User: The target is a DUF952 domain-containing protein: MAALYHLVQQSLWEATKAAGAPYKPPTYDADGFTHLTQDPALLLGVANHFYAAIAGPFLVLEIDPARLPDKVVFEPAAPVGTTPAVHADAVLFPHLYGPIPAAAVVRELAVERGGDGAFLSIQGLPQARLLAG

The starting minibinder is: GLSEEERERRREEIIRKHYSWIAKNPEEVKKMFEKQGMKYNIDSVMALLAFIQKVAESEGSVEEAIEEMREFFKYLSKILKEIEKKL

This is the structural model for those sequences.
Amino acid sequence: MAALYHLVQQSLWEATKAAGAPYKPPTYDADGFTHLTQDPALLLGVANHFYAAIAGPFLVLEIDPARLPDKVVFEPAAPVGTTPAVHADAVLFPHLYGPIPAAAVVRELAVERGGDGAFLSIQGLPQARLLAG
Amino acid sequence: GLSEEERERRREEIIRKHYSWIAKNPEEVKKMFEKQGMKYNIDSVMALLAFIQKVAESEGSVEEAIEEMREFFKYLSKILKEIEKKL
């Protein structure tokens, strides 16, 4: 199974490792799962949309799903109302129903940020970069 | 026609322009999702970003990208309905 990815504030990841605990992202309790990403080309768009105002370094965790003790389920984004989200969301997204243990992480990849907080590239994932223009 | 290098440059430009706008306009994007009755979360924004990649593959034709996805799911829907009749 191909690697899965998760964007994380470095301070939160390091703190959970120091505590000897698996990592729960801040949204875990509200979502009921950890969101993972199959296509790393999408990570910077998400990061710039949601996290550009959060100061400090971020990492991308490269995860071997075979090392995860909890279930990963590929699910569509859930629709609300009358929108045909299942059809429009033909892409399935991996949801981990549990935290991320350090033992499942095969690389911790540095994220390059600009002076304005923009997320520019992920070291070791050349397909995940902000295109110049 | 256009060289493969020029086609790749055009695809990258489409992705860059849309991703840049989405990054700079989070409240407008949220409002667009809510207006359509869609959840606004990481999954739905990720789906929009993935769709933009599909549009870029169709050289900027939103209508062509939509039709391509619609035809694929029409085919799968027919197969699933036939399977369901046999269950």

All structures and binding outcomes here are computed predictions rather than measurements.

Comment on whether I42L with M46W favours or disfavours binding.

Model: The pair disfavours predicted binding. Binder I42 rests against target H35 and F50, while M46 nestles among target T37, L42, V46 and F93. The candidate cannot be placed reliably. Tryptophan may be too bulky there, but either swap could be responsible.

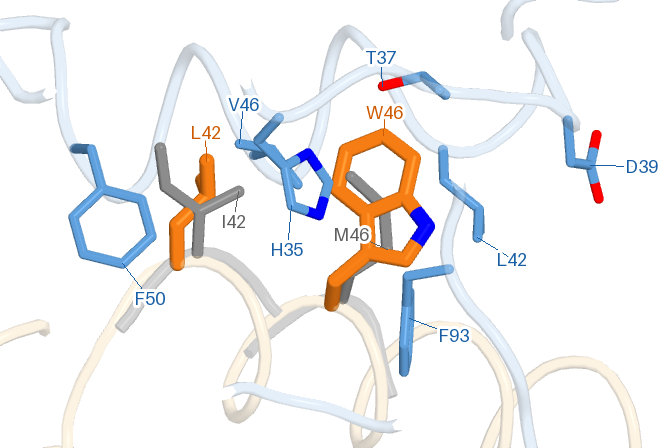
Binder swaps I42L and M46W near target H35, L42, F50 and F93, with old side chains gray, new ones orange and target residues blue. Only one of the repeated predictions is pictured each time, with dashes for its possible hydrogen bonds; the text follows the consensus of the predictions, so the two can differ.

User: Does N41I reduce binding?

Model: Yes, predicted binding drops sharply. Binder N41, in a loop, only grazes target F50, and the candidate has no dependable docking. That contact explains little; perhaps asparagine stabilises the start of helix 3.

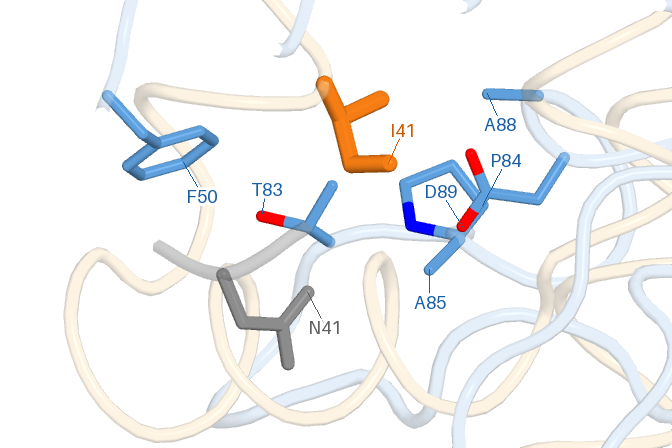
N41I overlaid on the earlier pose, near target F50, T83 and D89.

User: How does R16H with K39M fare against the running best?

Model: It is predicted to fare worse. In helix 1, histidine keeps arginine's contact with target L131 and hydrogen-bonds to its backbone, but loses A132. Binder loop residue K39 lies against target A78 and V80, whereas methionine only skims A78 and P79. These losses may outweigh a new contact between binder Y19 and target L130.

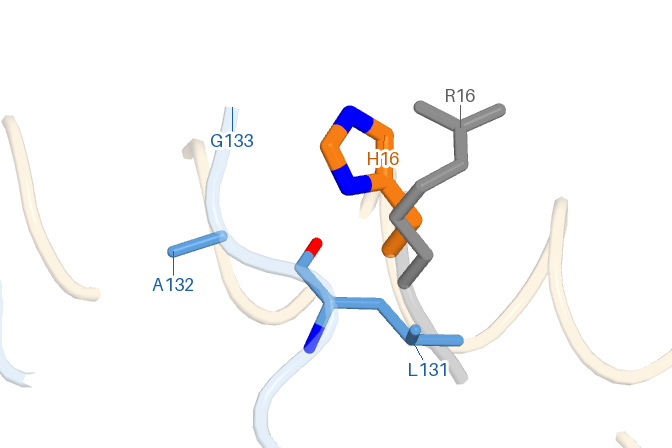
R16H beside target L131, A132 and G133.

User: Comment on whether I22T with V29H favours binding.

Model: It strongly disfavours predicted binding, leaving no credible placement. Binder I22 in helix 1 and V29 in helix 2 both touch target H49, and I22's backbone hydrogen-bonds to it. That ring may prefer nonpolar neighbours here.

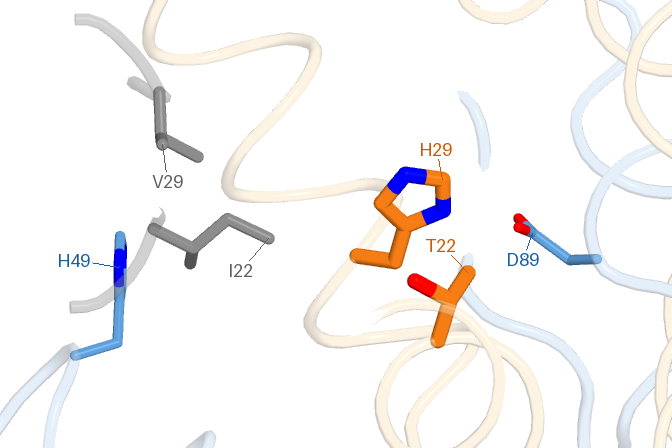
I22T and V29H overlaid on the earlier pose, with target H49 and D89.

User: Does Q53R with F73M reduce binding?

Model: No, predicted binding increases, making this the running best. Binder position 53, in helix 3, still only brushes target A41 and L42. Loop residue F73 hardly reaches target H87, while M73 settles against target V91. Flexible methionine may fit better, though its effect is not isolated.

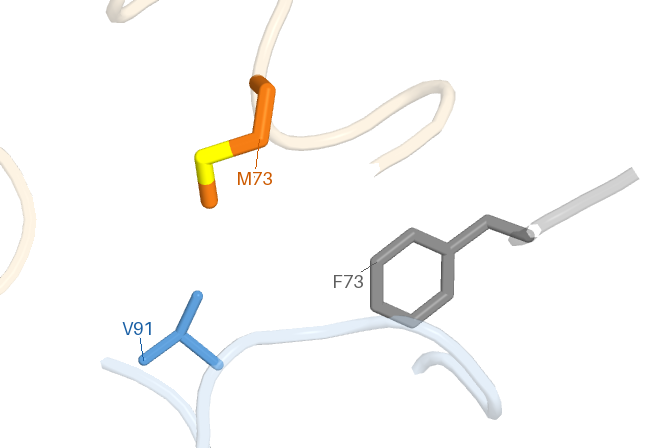
F73M beside target V91, with the old binder overlaid on the new pose.

User: How does A47M with L49E compare with the running best?

Model: It is predicted to fare far worse, with no reliable docking. In helix 3, A47 meets target F93, and L49 covers target G45 and V46. Crowding the first site or burying a charge at the second could explain this.

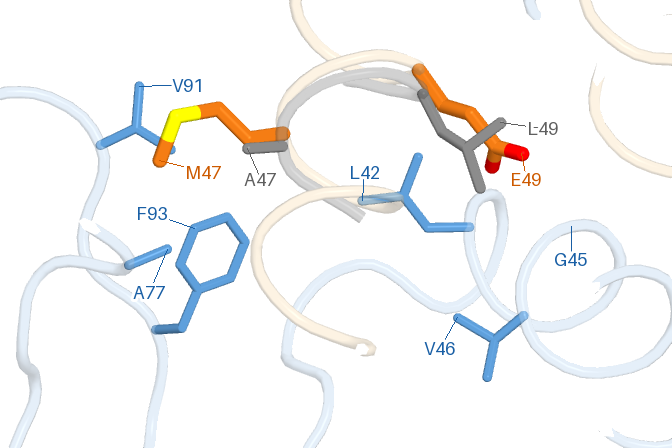
A47M and L49E near target G45, V46 and F93.

User: Does M38F with M69W favour or disfavour binding?

Model: It favours predicted binding, and both swaps carry forward. Binder loop position 38 stays marginal, skimming target V80 and now T83. In helix 4, M69 only grazes target D89 and V91, whereas tryptophan leans on V91, plausibly burying more nonpolar surface.

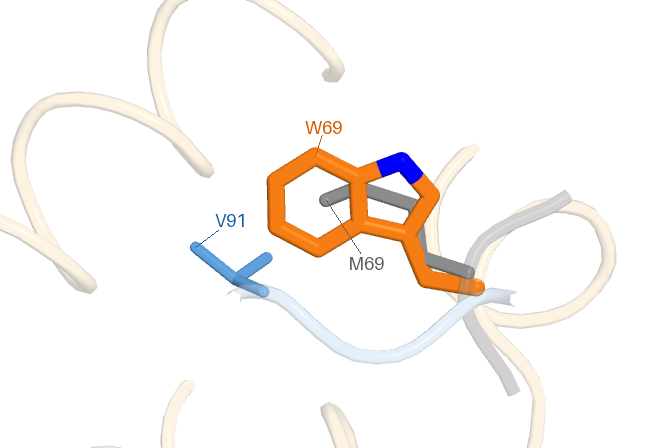
M69W beside target V91.

User: Does Y40H with A47L reduce binding?

Model: Yes, modelled binding falls. At binder loop position 40, histidine retains tyrosine's hydrogen bond to target H49 and contact with F50. Position 47 trades target F93 for V91, while binder D43 and A50 lose packing against target H95 and L42, respectively. The larger leucine may nudge helix 3 away.

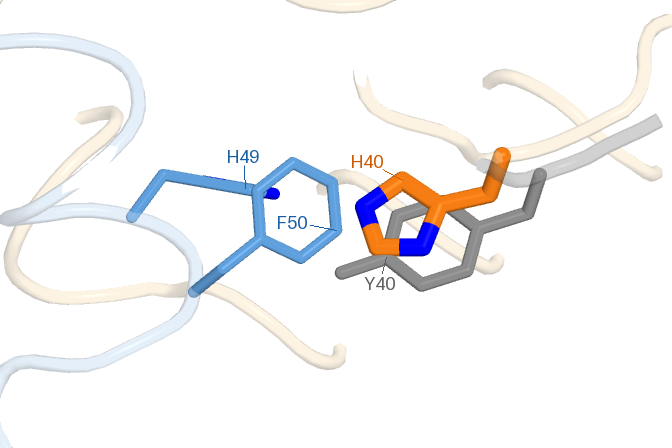
Y40H beside target H49 and F50.

User: Briefly, how does the F72K candidate fare?

Model: It is predicted to fare far better and becomes the running best. F72, in helix 4, contacts target P76, T83, A90 and V91; lysine merely brushes A88 and D89. The binder shifts: A47 gains target V91, W69 loses it, and R70 loses its salt bridge to target D89. Repositioning may help, but these contacts do not readily explain the gain.

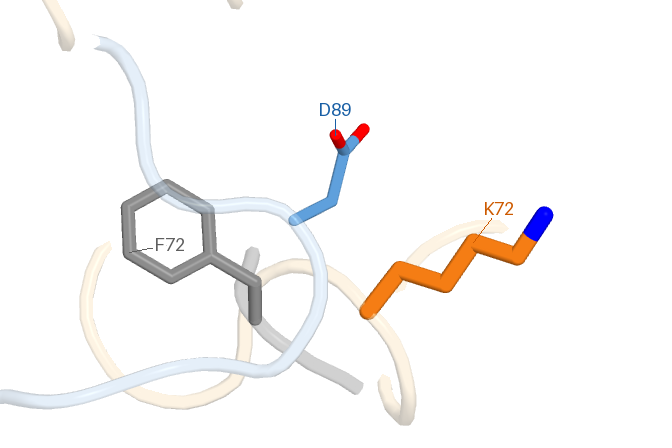
F72K near target D89, with the old binder overlaid on the new pose.

User: Comment on whether F33L with G60K favours binding.

Model: It favours predicted binding, and both swaps are kept. Neither position 33 in helix 2 nor loop position 60 steadily touches the target, before or after, so contacts offer no explanation.

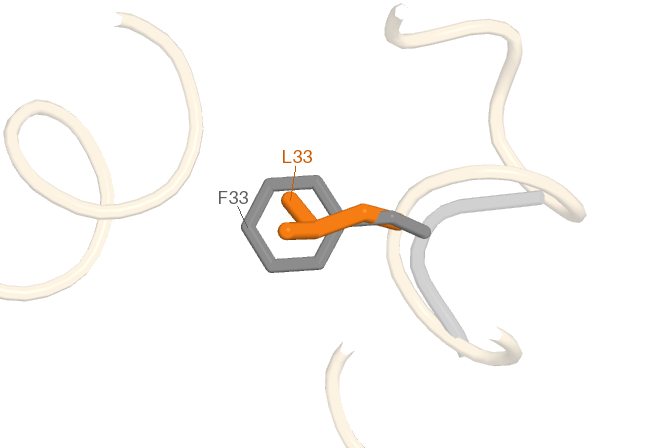
F33L, with no target residue close enough to draw.

User: Does F38V with Y40L reduce binding?

Model: Yes, predicted binding falls greatly. Binder position 38 loses target A77, and L40 keeps target F50 but its side chain cannot hydrogen-bond to H49. Binder P26 gains target H49, while helix 1 sheds contacts with target R129, L131 and G133. The missing hydrogen bond may contribute.

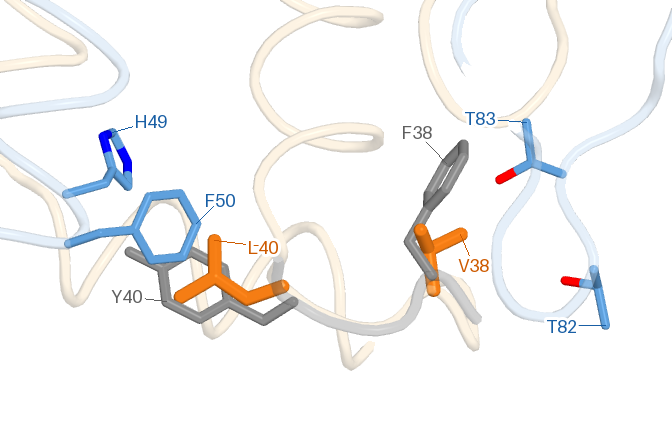
F38V and Y40L near target H49, F50 and T83, with the old binder overlaid on the new pose.

User: How does A50S fare against the running best?

Model: It is predicted to fare about equally and is not kept. Both small side chains touch target L42 from helix 3, so a hydroxyl seems tolerated.

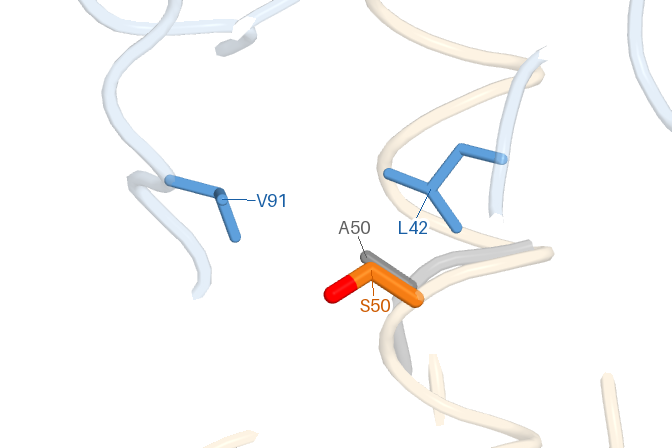
A50S near target L42 and V91.

User: Does Y40I with D43G favour or disfavour binding?

Model: It heavily disfavours predicted binding, and no trustworthy complex emerges. The swaps remove side chains that hydrogen-bond to target histidines: binder Y40 to H49, and D43, in helix 3, to H35 and H95. Glycine may also loosen that helix.

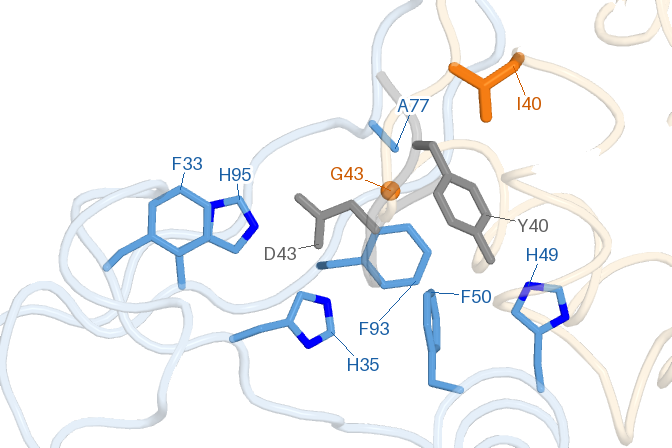
Y40I and D43G overlaid on the earlier pose, near target H35, H49 and H95.

User: Does I15F with Y75K reduce binding?

Model: Yes, a large drop is predicted. I15, in helix 1, rests on target L131, while phenylalanine finds no lasting contact. In helix 5, K75 keeps the backbone hydrogen bond to target D89 but loses tyrosine's packing there. Binder R16 and A50 also lose contacts, apparently outweighing gains that include a salt bridge from R53 to target D39.

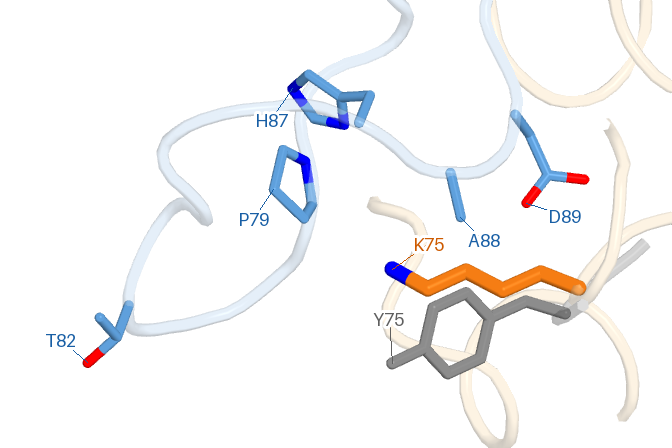
Y75K near target H87, A88 and D89.

User: How does the K39R candidate compare?

Model: It is predicted to fare about equally, so K39 stays. Arginine preserves the charge but exchanges packing against target V80 for glancing contact with A78 and P79.

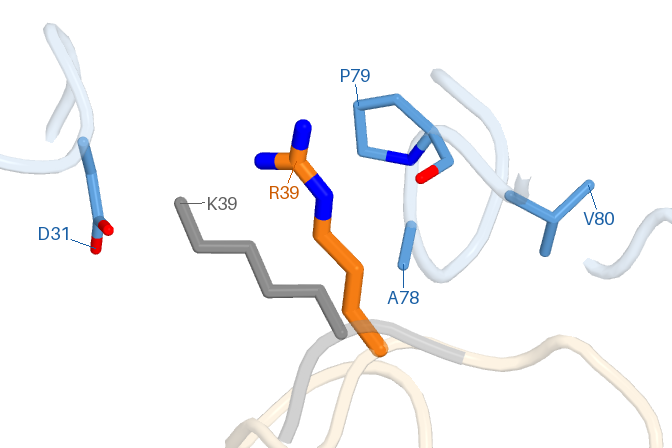
K39R near target A78, P79 and V80.

User: Comment on whether D43Y favours binding.

Model: It strongly disfavours predicted binding. Tyrosine still touches target H35 and A77 but loses the hydrogen bonds to H35 and H95, suggesting that the compact carboxylate matters. Binder R53 gains a salt bridge to target D39, while E12 loses its bridge to target R129 and A47 leaves target V91.

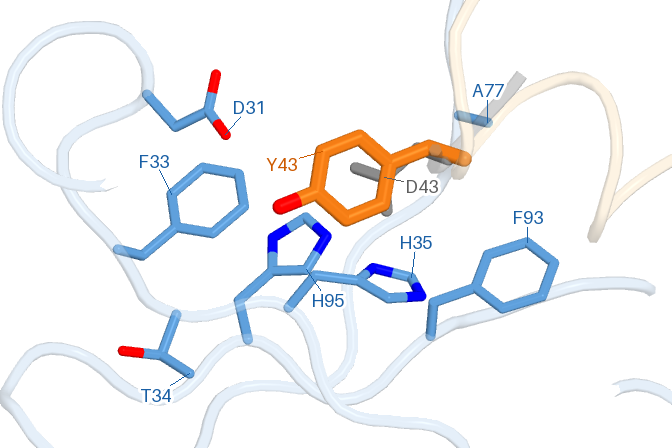
D43Y among target H35, A77 and H95.

User: Does K39R with A50F reduce binding?

Model: No, predicted binding holds, and the running best stands. Binder R39 trades target V80 for P79 and a hydrogen bond to A30's backbone. Binder F50 keeps target L42 and adds V91. These and other added contacts bring no clear benefit.

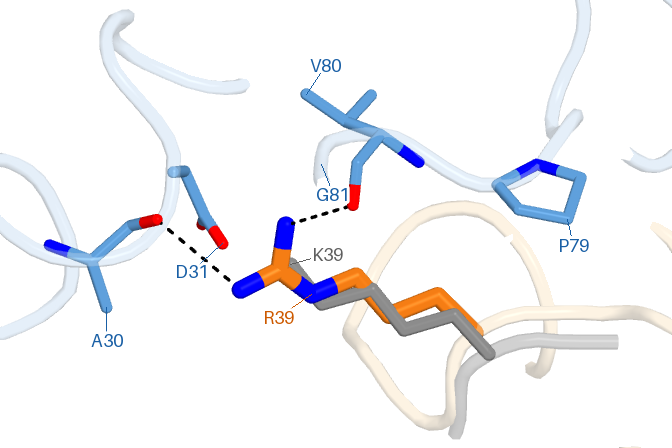
K39R near target A30, P79 and V80.

User: How does K24N with S44A fare?

Model: It is predicted to fare about equally and is not adopted. With either residue, position 24 in helix 1 lacks steady target contact, and position 44 in helix 3 just skims target A77.

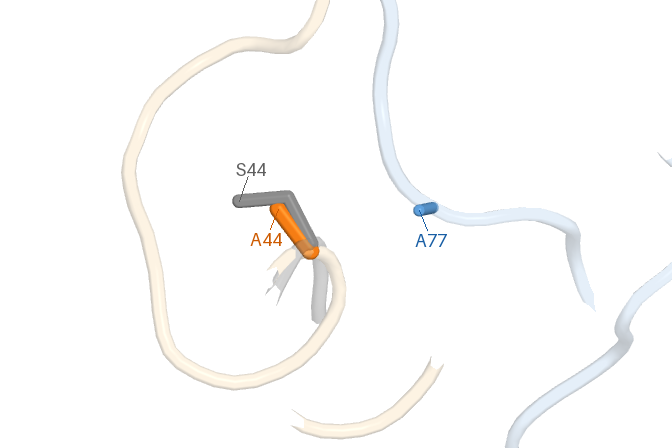
S44A beside target A77.

User: Which design is best overall?

Model: The one carrying F33L, M38F, Q53R, G60K, M69W, F72K and F73M, with a confidently modelled interface and far better predicted binding than the start: GLSEEERERRREEIIRKHYSWIAKNPEEVKKMLEKQGFKYNIDSVMALLAFIRKVAESEKSVEEAIEEWREKMKYLSKILKEIEKKL

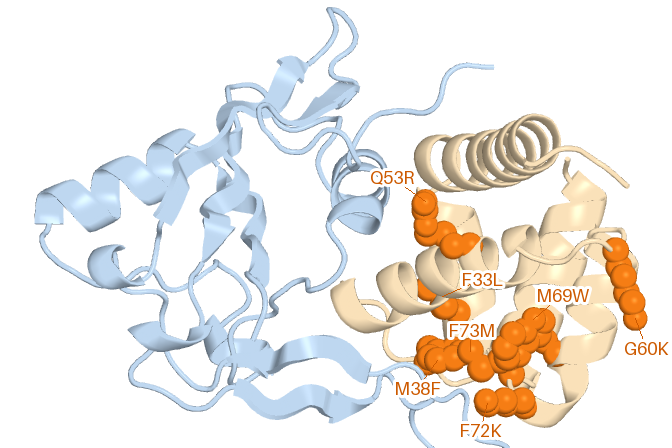
The whole final complex, target pale blue and binder pale orange, with changed side chains as orange spheres.

User: What does this target want from a binder?

Model: The predictions favour a mostly nonpolar helix 3 face, binder I42, V45, M46, A47 and L49, against target L42, V46, F50 and F93. Alongside it, they favour aspartate at 43 bonding to target H35 and H95, and tyrosine at 40 bonding to target H49, which binder I22 and V29 flank. At the edges, binder E12, I15 and R16 hold the target's tail, and helix 5's backbone binds target D89.

On the binder, the predictions prefer lysine to phenylalanine at 72, and tolerate arginine at 39 and varied sizes at 50. They argue against N41I and D43Y. Less certainly, because those swaps come paired, they discourage extra bulk at 46 or 47, charge at 49, polar residues at 22 and 29, and replacing I15, Y40 or Y75.